Mutating a minibinder against the bL9 C-terminal domain

A lone tryptophan near the start of the target chain is the most distinctive residue of this site. The target is a large ribosomal subunit protein bL9 C-terminal domain-containing protein from a Gammaproteobacteria bacterium, and the binder is a helical miniprotein of 88 residues. All structures and binding effects described here are computed predictions, not measurements.

Target sequence: MNYLWQKPSVKARKISISIKANAQESGSLFGSVGNLDILEALHAEGAEFVTKSSIILPDGPIKEVGEFAVNVELHPEIVKSINVEVLPA

Starting binder: PSIEEYVKNEENMSQEEAKRIAREFLKEYDIEVSSDKALLNVVRFYLFEYKRLDLDELSEEEREEVRLIIKLLERLAELIEEYIKENQ

In silico complex, binder last:
């Protein structure tokens, strides 16, 4: 059965999530934001299908406030980027 | 068929039809997947992304389209998940 897919006009957009962490005045965190913290934030936003092993931090744990690209591996060879904003608590 | 037509006929959609439609949807994003599990994961991620769109920035027509896309992706994910469970 051949279908002509009718292209949607509204496209999905890269998502952004915010995580509040304890930070020094310099912007350095007292600890870090790791895979589990990002996973918990994603689950809170409704992404329950994401697992801890799917979260890829290209530069390791986040140690300062700011905006960071984080990768979500949906399948080997299928990786989506999300934005994580780390804010002072 | 349009997104609206697929949604209107979702109760009659087969599992094989759901997989085909999902693959066609993903071609809009230059994504091709060979496994049904990968297909389900990617569909779920796009469903998550569409649910997070800021509707206040959209026209009434765009809001309706987003609602239909969400409804379609939900049905596709449901049918693909059922297929995977039945074939384990």
């Amino acid at each position: 059965m051949n279908y002509l897919w009718q292209k949607p006009s509204v496209k999905a957009r890269k998502i952004s999530i915010s995580i509040k962490a304890n930070a020094q005045e310099s912007g350095s965190l007292f600890g870090s934001v790791g895979n589990l913290d990002i996973l918990e934030a994603l689950h809170a936003e409704g992404a329950e299908f994401v697992t801890k092993s799917s979260i890829i931090l290209p530069d390791g744990p986040i140690k300062e406030v700011g905006e960071f690209a984080v990768n979500v591996e949906l399948h080997p060879e299928i990786v989506k980027s999300i934005n994580v904003e780390v804010l002072p608590a | 068929p349009s997104i609206e037509e697929y949604v209107k006929n979702e109760e009659n959609m087969s599992q094989e039809e759901a997989k085909r439609i999902a693959r066609e949807f993903l071609k809009e994003y230059d994504i091709e997947v060979s496994s049904d599990k990968a297909l389900l994961n990617v569909v779920r991620f796009y469903l998550f992304e569409y649910k997070r769109l800021d509707l206040d920035e959209l026209s009434e027509e765009e809001r309706e389209e987003v609602r239909l896309i969400i409804k379609l992706l939900e049905r596709l994910a449901e049918l693909i998940e059922e297929y995977i469970k039945e074939n384990q």

Every mutation is in the binder. Each mutant is built from and compared with the parent, meaning the best design so far.

1. Problem: Rate E28L with F48G as a modification to binding. Solution: Very harmful, most likely, so the parent stays. In the parent, Glu28 on helix 2 lies against the target's Trp5, Lys7 and Pro8, while Phe48 on helix 3 nestles among the target's Ile15, Leu42, Glu45, Gly46, Ala47 and Phe49. The mutant cannot be placed reliably on the target. Glycine empties a largely hydrophobic site and favors helices poorly, making F48G the likelier cause, though neither mutation is tested alone.

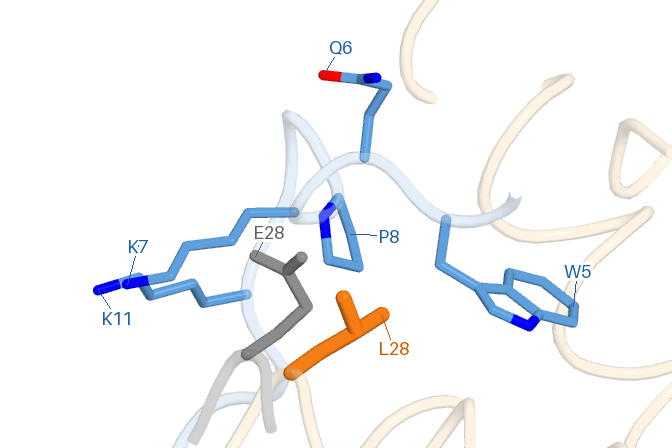
E28L beside the target's Trp5, Lys7 and Pro8, with the old side chain gray, the new one orange and target residues blue. Each close-up shows one of several predicted models, with close polar atoms joined by dashes; the description keeps to bonds found in a majority of the models.

2. Problem: Any binding penalty from A38D with E62Q? Solution: None is predicted, and no bonus either; the parent stays. On helix 3, Asp38 adds a hydrogen bond to the target's His75, which alanine only touched, but nearby Asn41 loses its bond to the backbone of the target's Leu74. These may cancel. On helix 4, Gln62 rests on the target's Val10 just as the similarly sized glutamate did.

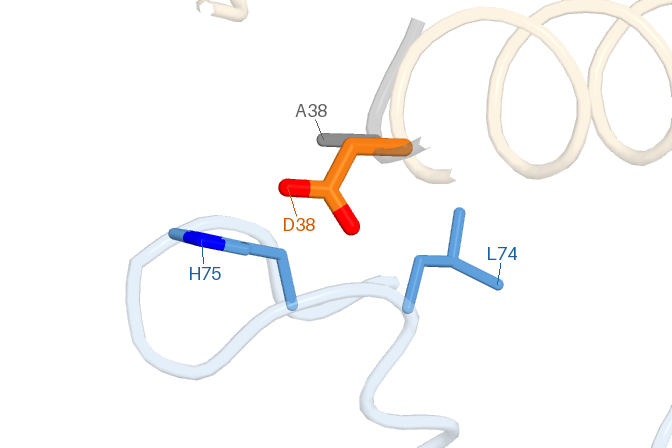
A38D beside the target's Leu74 and His75.

3. Problem: Does I21H with E28D bring stronger binding than the parent's? Solution: No; predicted binding roughly matches, and neither is kept. Both helix 2 positions lose contact with the target's Trp5. Asp28 also leaves the target's Pro8 but forms salt bridges with its Lys7 and Lys11, so charge pairing may offset the lost packing.

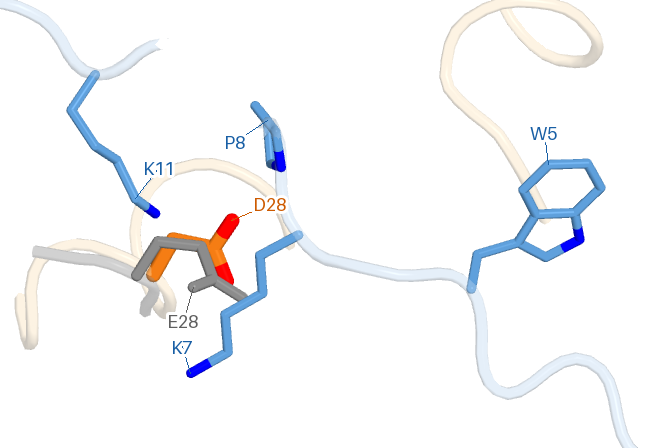
E28D among the target's Trp5, Lys7, Pro8 and Lys11.

4. Problem: Rate E28T with S35D as a modification to binding. Solution: Beneficial, most likely, and this mutant becomes the parent. The shorter Thr28 keeps the target's Lys7 and Pro8 but leaves its Trp5. Loop residue 35 only grazes the target's His75, before and after. Elsewhere, the binder's Phe45 reaches the target's Val72 and its Ile69 reaches the target's Pro8. That packing may help, but the contacts give no clear explanation.

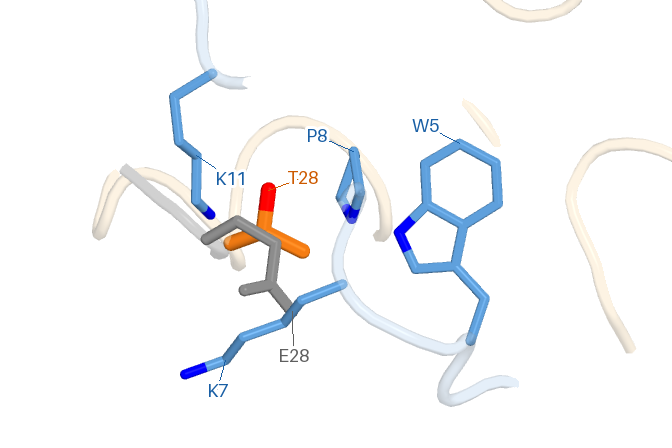
E28T near the target's Trp5, Lys7, Pro8 and Lys11.

5. Problem: Any binding penalty from V33I with R52F? Solution: None in the prediction, nor a bonus, so both are dropped. The larger Ile33, in a loop, settles against the target's Ile78. On helix 3, Phe52 gives up arginine's salt bridge to the target's Glu45 and hydrogen bond to its Ser16 backbone, yet lies against both residues and Ile15. Added packing seems to compensate for the lost polar bonds.

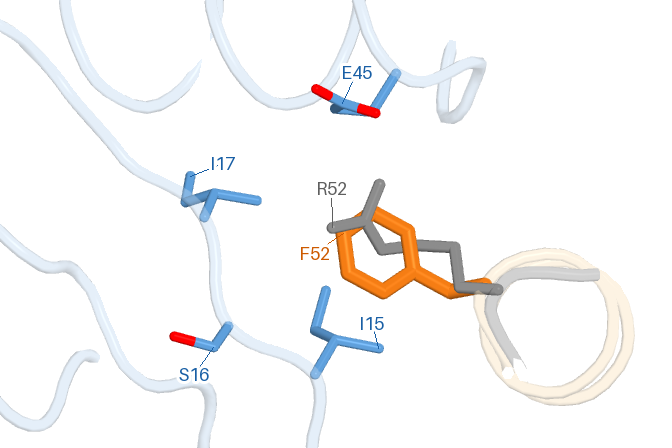
R52F beside the target's Ile15, Ser16 and Glu45.

6. Problem: Does I21L with E32D bring stronger binding than the parent's? Solution: Yes, stronger binding is predicted, and both are carried forward. Where Ile21 packed against the target's Trp5, Leu21 hydrogen-bonds to it through its own backbone. The binder's Ile3 and Glu24 also gain the target's Leu4 and Asn2, respectively. Loop residue 32 makes no lasting contact in either form, so leucine's different branching plausibly lets the target's N-terminal segment settle better, though it is not isolated.

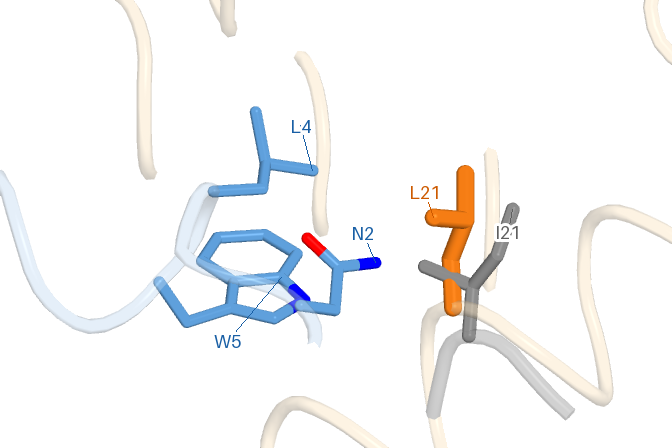
I21L near the target's Asn2, Leu4 and Trp5.

7. Problem: Rate I3L with R20H as a modification to binding. Solution: Neutral, most likely; the parent is unchanged. On helix 1, Leu3 keeps the target's Leu4 and Trp5 and lets go of its Pro8. Position 20 on helix 2 merely brushes the target's Asn2 either way. Most of the hydrophobic contact survives, which fits the result.

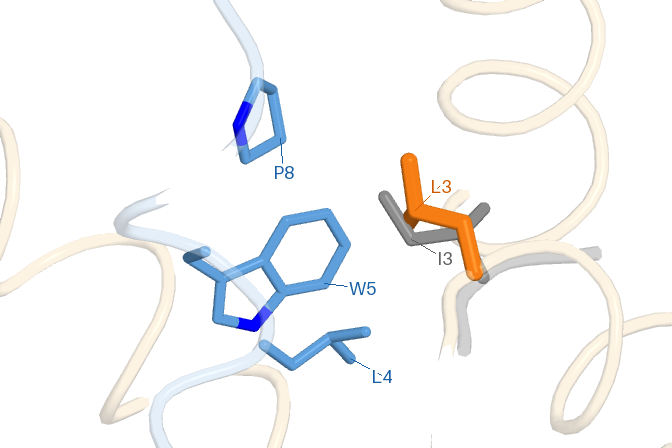
I3L beside the target's Leu4, Trp5 and Pro8.

8. Problem: Any binding penalty from P1K with Y50H? Solution: Yes, a large predicted penalty, and both are discarded. Tyr50 on helix 3 hydrogen-bonds to the backbone of the target's Val10 and lies along its Lys11 and Ala12. His50 holds none of these, probably because it is too short, and neighboring Glu49 loses its salt bridge to the target's Lys80. The binder's first residue hardly meets the target's Leu4 in either form, so suspicion falls on Y50H.

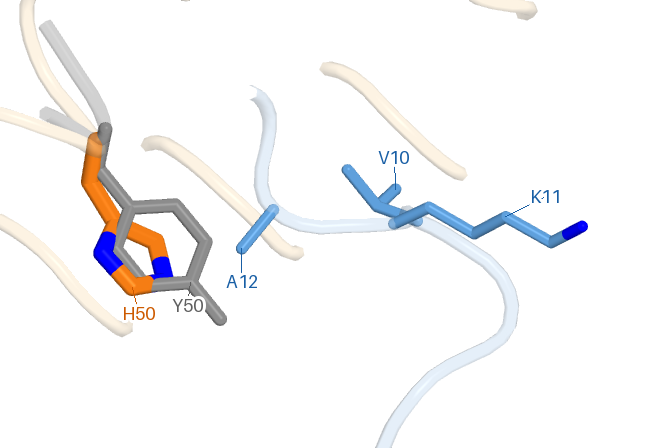
Y50H beside the target's Val10, Lys11 and Ala12.

9. Problem: Does F25S with E62D bring stronger binding than the parent's? Solution: No, modelled binding weakens sharply, and the parent stays. Phe25 on helix 2 offers a ring to the target's Trp5. The small Ser25 still touches that residue and adds the target's Leu4, but the binder shifts, and its Ile3 and Leu21 lose their hold on the tryptophan. Asp62 retains the target's Val10. Losing the ring may unsettle the tryptophan's pocket, although the shorter acid could contribute.

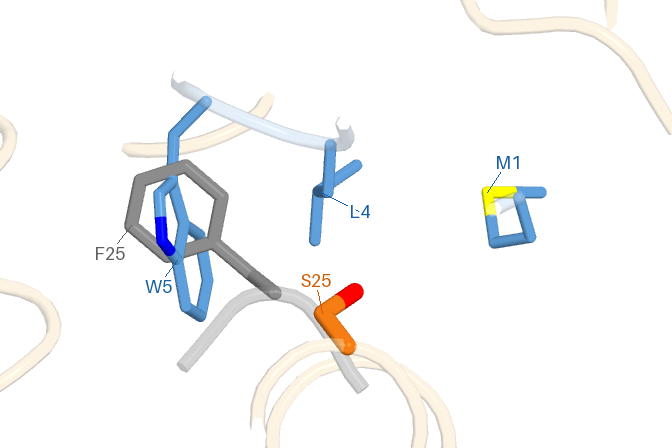
F25S near the target's Met1, Leu4 and Trp5, with the old binder laid onto the new pose.

10. Problem: Rate I3L with L21I as a modification to binding. Solution: Harmful, most likely, so neither is kept. Leu3 loses the target's Leu4, Trp5 and Pro8, and restoring Ile21 removes the backbone hydrogen bond to that tryptophan. Since I3L was tolerated in mutant 7 with Leu21 present, the reversal at 21, or the combination, is the probable cause.

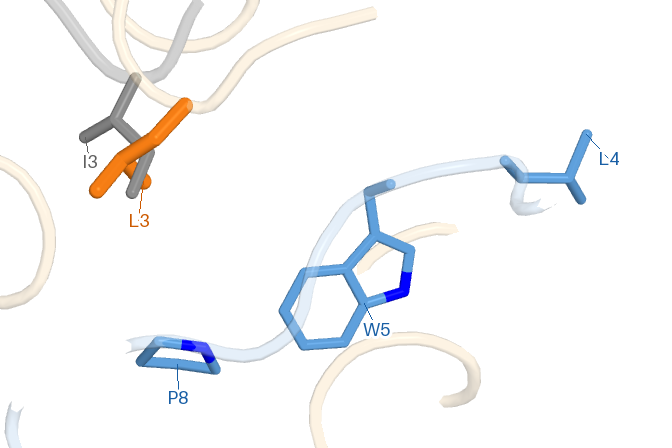
I3L near the target's Leu4, Trp5 and Pro8.

11. Problem: Any binding penalty from F25H with N41Y? Solution: None; a bonus is predicted, and this is the new parent. Asn41 on helix 3 offered a hydrogen bond to the backbone of the target's Leu74. Tyr41 instead lies against the target's Phe49, Val50 and Leu74 and hydrogen-bonds to its Ser54 and Thr51 backbone. A ring with a polar tip suits this hydrophobic patch with a polar edge. His25 keeps a ring against the target's Trp5, while the binder's Ile3 gains a backbone-to-backbone bond with the target's Tyr3. Either mutation may contribute.

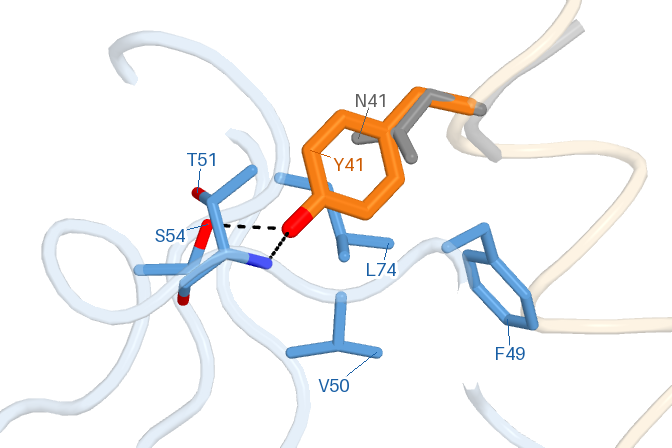
N41Y among the target's Phe49, Val50, Thr51, Ser54 and Leu74.

12. Problem: Does L53D with L72F bring stronger binding than the parent's? Solution: No, predicted binding falls steeply, and the parent stands. Loop residue Leu53 leans on the target's Arg13, whereas Asp53 makes no lasting contact despite its opposite charge. On helix 4, Phe72 loses leucine's contact with the target's Trp5, and the binder shifts. Lost packing at either position could be responsible.

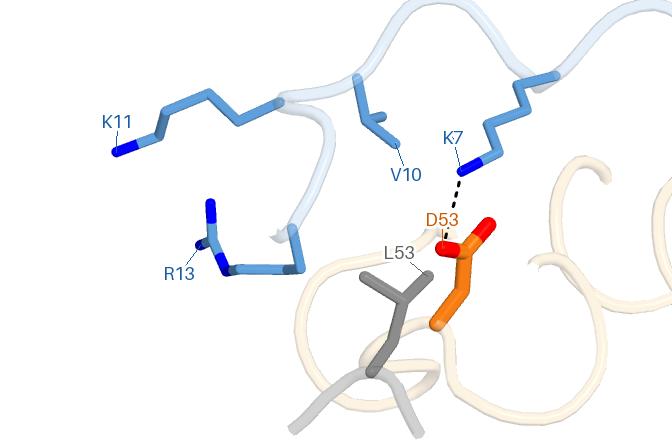
L53D near the target's Val10, Lys11 and Arg13.

13. Problem: Rate Y41W with E64L as a modification to binding. Solution: Very harmful, most likely; both are dropped. Of tyrosine's target partners, Trp41 keeps only Leu74, and the hydrogen bonds to Thr51 and Ser54 vanish. It is bulkier and has no hydroxyl, so it probably fits this patch poorly. On helix 4, Leu64 also loses glutamate's contact with the target's Tyr3.

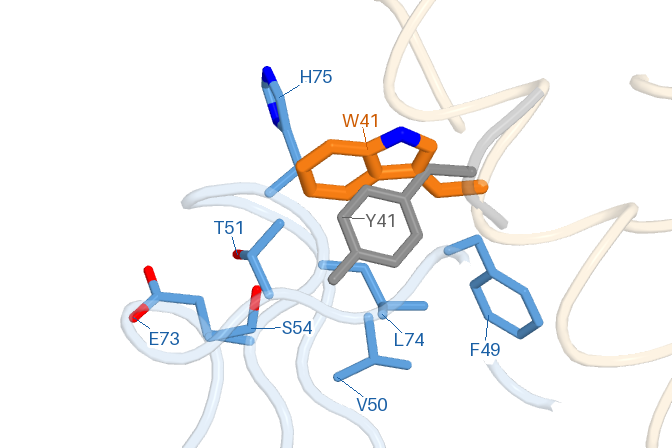
Y41W beside the target's Phe49, Val50, Thr51, Ser54 and Leu74.

14. Problem: Any binding penalty from F45M with R52I? Solution: Yes, a heavy one is predicted, so the parent stays. Phe45 on helix 3 sits among the target's Phe49, Val50, Val72, Leu74 and Lys80. The slimmer Met45 gains the target's Ile15 but loses both valines. Ile52 touches only that isoleucine. Mutant 5 tolerated losing arginine's polar bonds, so the cost more plausibly comes from reduced packing at one or both positions.

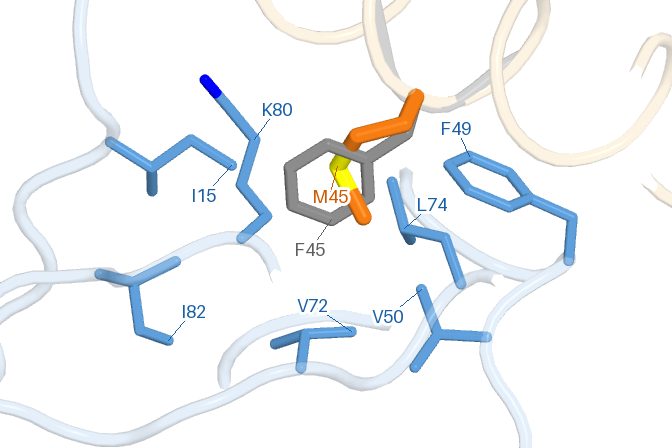
F45M among the target's Ile15, Phe49, Val50, Val72, Leu74 and Lys80.

15. Problem: Does Y50W with E65Y bring stronger binding than the parent's? Solution: No, computed binding is far weaker, and neither is kept. Trp50 covers the target's Val10, Lys11 and Ala12 but lacks tyrosine's hydrogen bond. Glu65 on helix 4 bonds to the backbone of the target's Ser9 and Val10 and touches its Tyr3 and Pro8; Tyr65 reaches only its Lys7. This extended stretch of target backbone apparently needs polar partners that extra aromatic surface cannot replace.

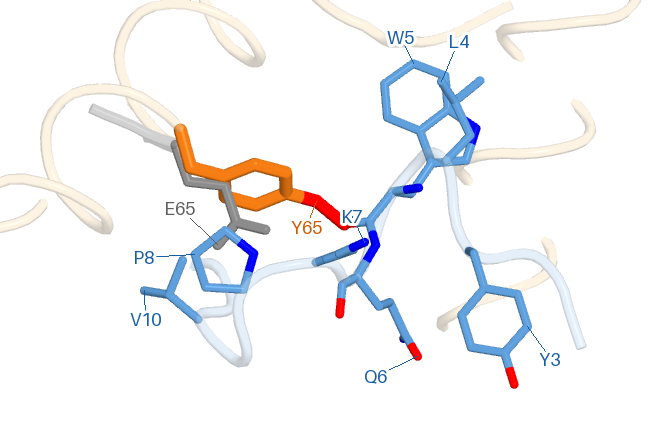
E65Y near the target's Tyr3, Lys7, Pro8 and Val10.

16. Problem: Rate L21N with L72F as a modification to binding. Solution: Very harmful, most likely, leaving the parent in place. The polar Asn21 only skims the target's Trp5 and Gln6, without leucine's packing or backbone bond. Phe72 does touch the tryptophan this time, yet the binder's Ile3 loses the target's Tyr3 and Leu4. L72F also featured in mutant 12, so either mutation may disturb this pocket.

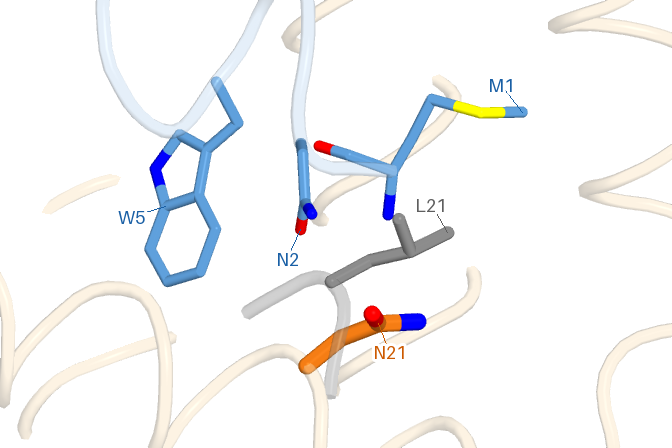
L21N near the target's Met1, Asn2 and Trp5.

17. Problem: Any binding penalty from F45Y with E49K? Solution: Yes, a large one is expected, and both are discarded. Like methionine, Tyr45 trades the target's Val50 and Val72 for its Ile15, perhaps because the hydroxyl fits badly among hydrophobic side chains. On the same helix, Lys49 keeps the target's Ala12 and Ile15 but replaces the salt bridge to its Lys80 with a like charge, which probably repels.

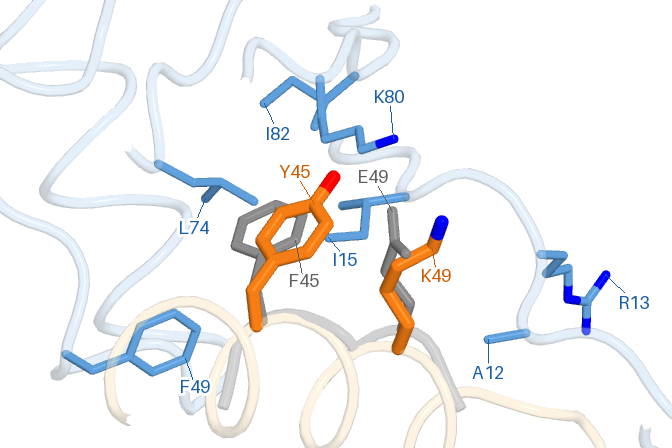
F45Y and E49K near the target's Ala12, Ile15, Phe49, Leu74 and Lys80.

18. Problem: Does L58M with E62D bring stronger binding than the parent's? Solution: No, predicted binding drops sharply, and the parent stays. Loop residue 58 goes from brushing the target's Val10 and Arg13 to no lasting contact. Asp62 leaves the target's Val10, only grazing its Ser9, and the binder shifts. Glutamine was tolerated at 62, whereas both aspartate mutants shift and fare badly. This suggests that length matters there, though E62D never appears alone.

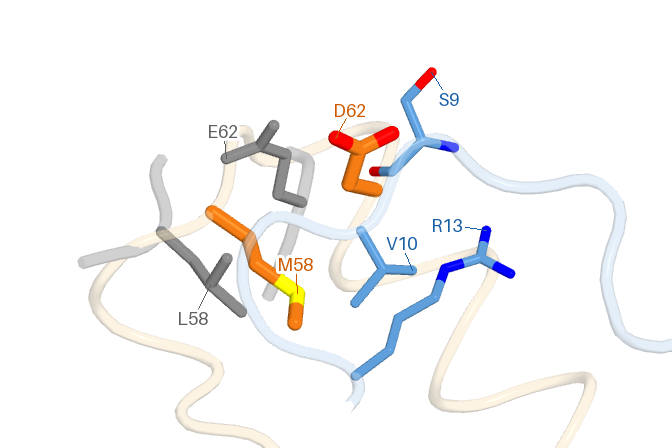
E62D and L58M near the target's Ser9, Val10 and Arg13.

The best design overall is mutant 11, which carries I21L, F25H, E28T, E32D, S35D and N41Y. It is predicted to bind far better than the starting design, with a confidently modelled interface.

Final binder: PSIEEYVKNEENMSQEEAKRLAREHLKTYDIDVSDDKALLYVVRFYLFEYKRLDLDELSEEEREEVRLIIKLLERLAELIEEYIKENQ

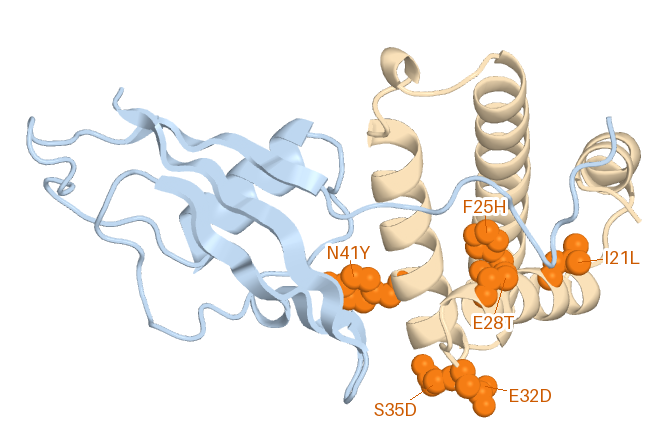
The final complex, with the target pale blue, the binder pale orange and side chains that differ from the start as orange spheres.

What does this target want from a binder? With mutations tested only in pairs, each preference is an inference. The predictions favor a snug pocket around the target's Trp5, lined by the binder's Ile3, Leu21, Leu72 and neighboring aliphatic residues, with a ring at 25. Along the target's Ser9 to Ala12, they favor the binder's Tyr50 and Glu65 as hydrogen-bond partners for the backbone, and a side chain of glutamate's length at 62.

On helix 3, the predictions favor Phe45 and Phe48 against the hydrophobic surface around the target's Phe49, with Tyr41 also reaching the target's Thr51 and Ser54. They favor an acid at binder position 49, facing the target's Lys80, and arginine or phenylalanine at 52, beside the target's Ile15 and Glu45.

The changes to avoid, by these predictions, are shrinking the aromatics at binder positions 25, 45, 48 and 50, enlarging residues 41, 45, 50, 65 and 72, placing asparagine at 21 or aspartate at 53 or 62, and reversing the charge at 49.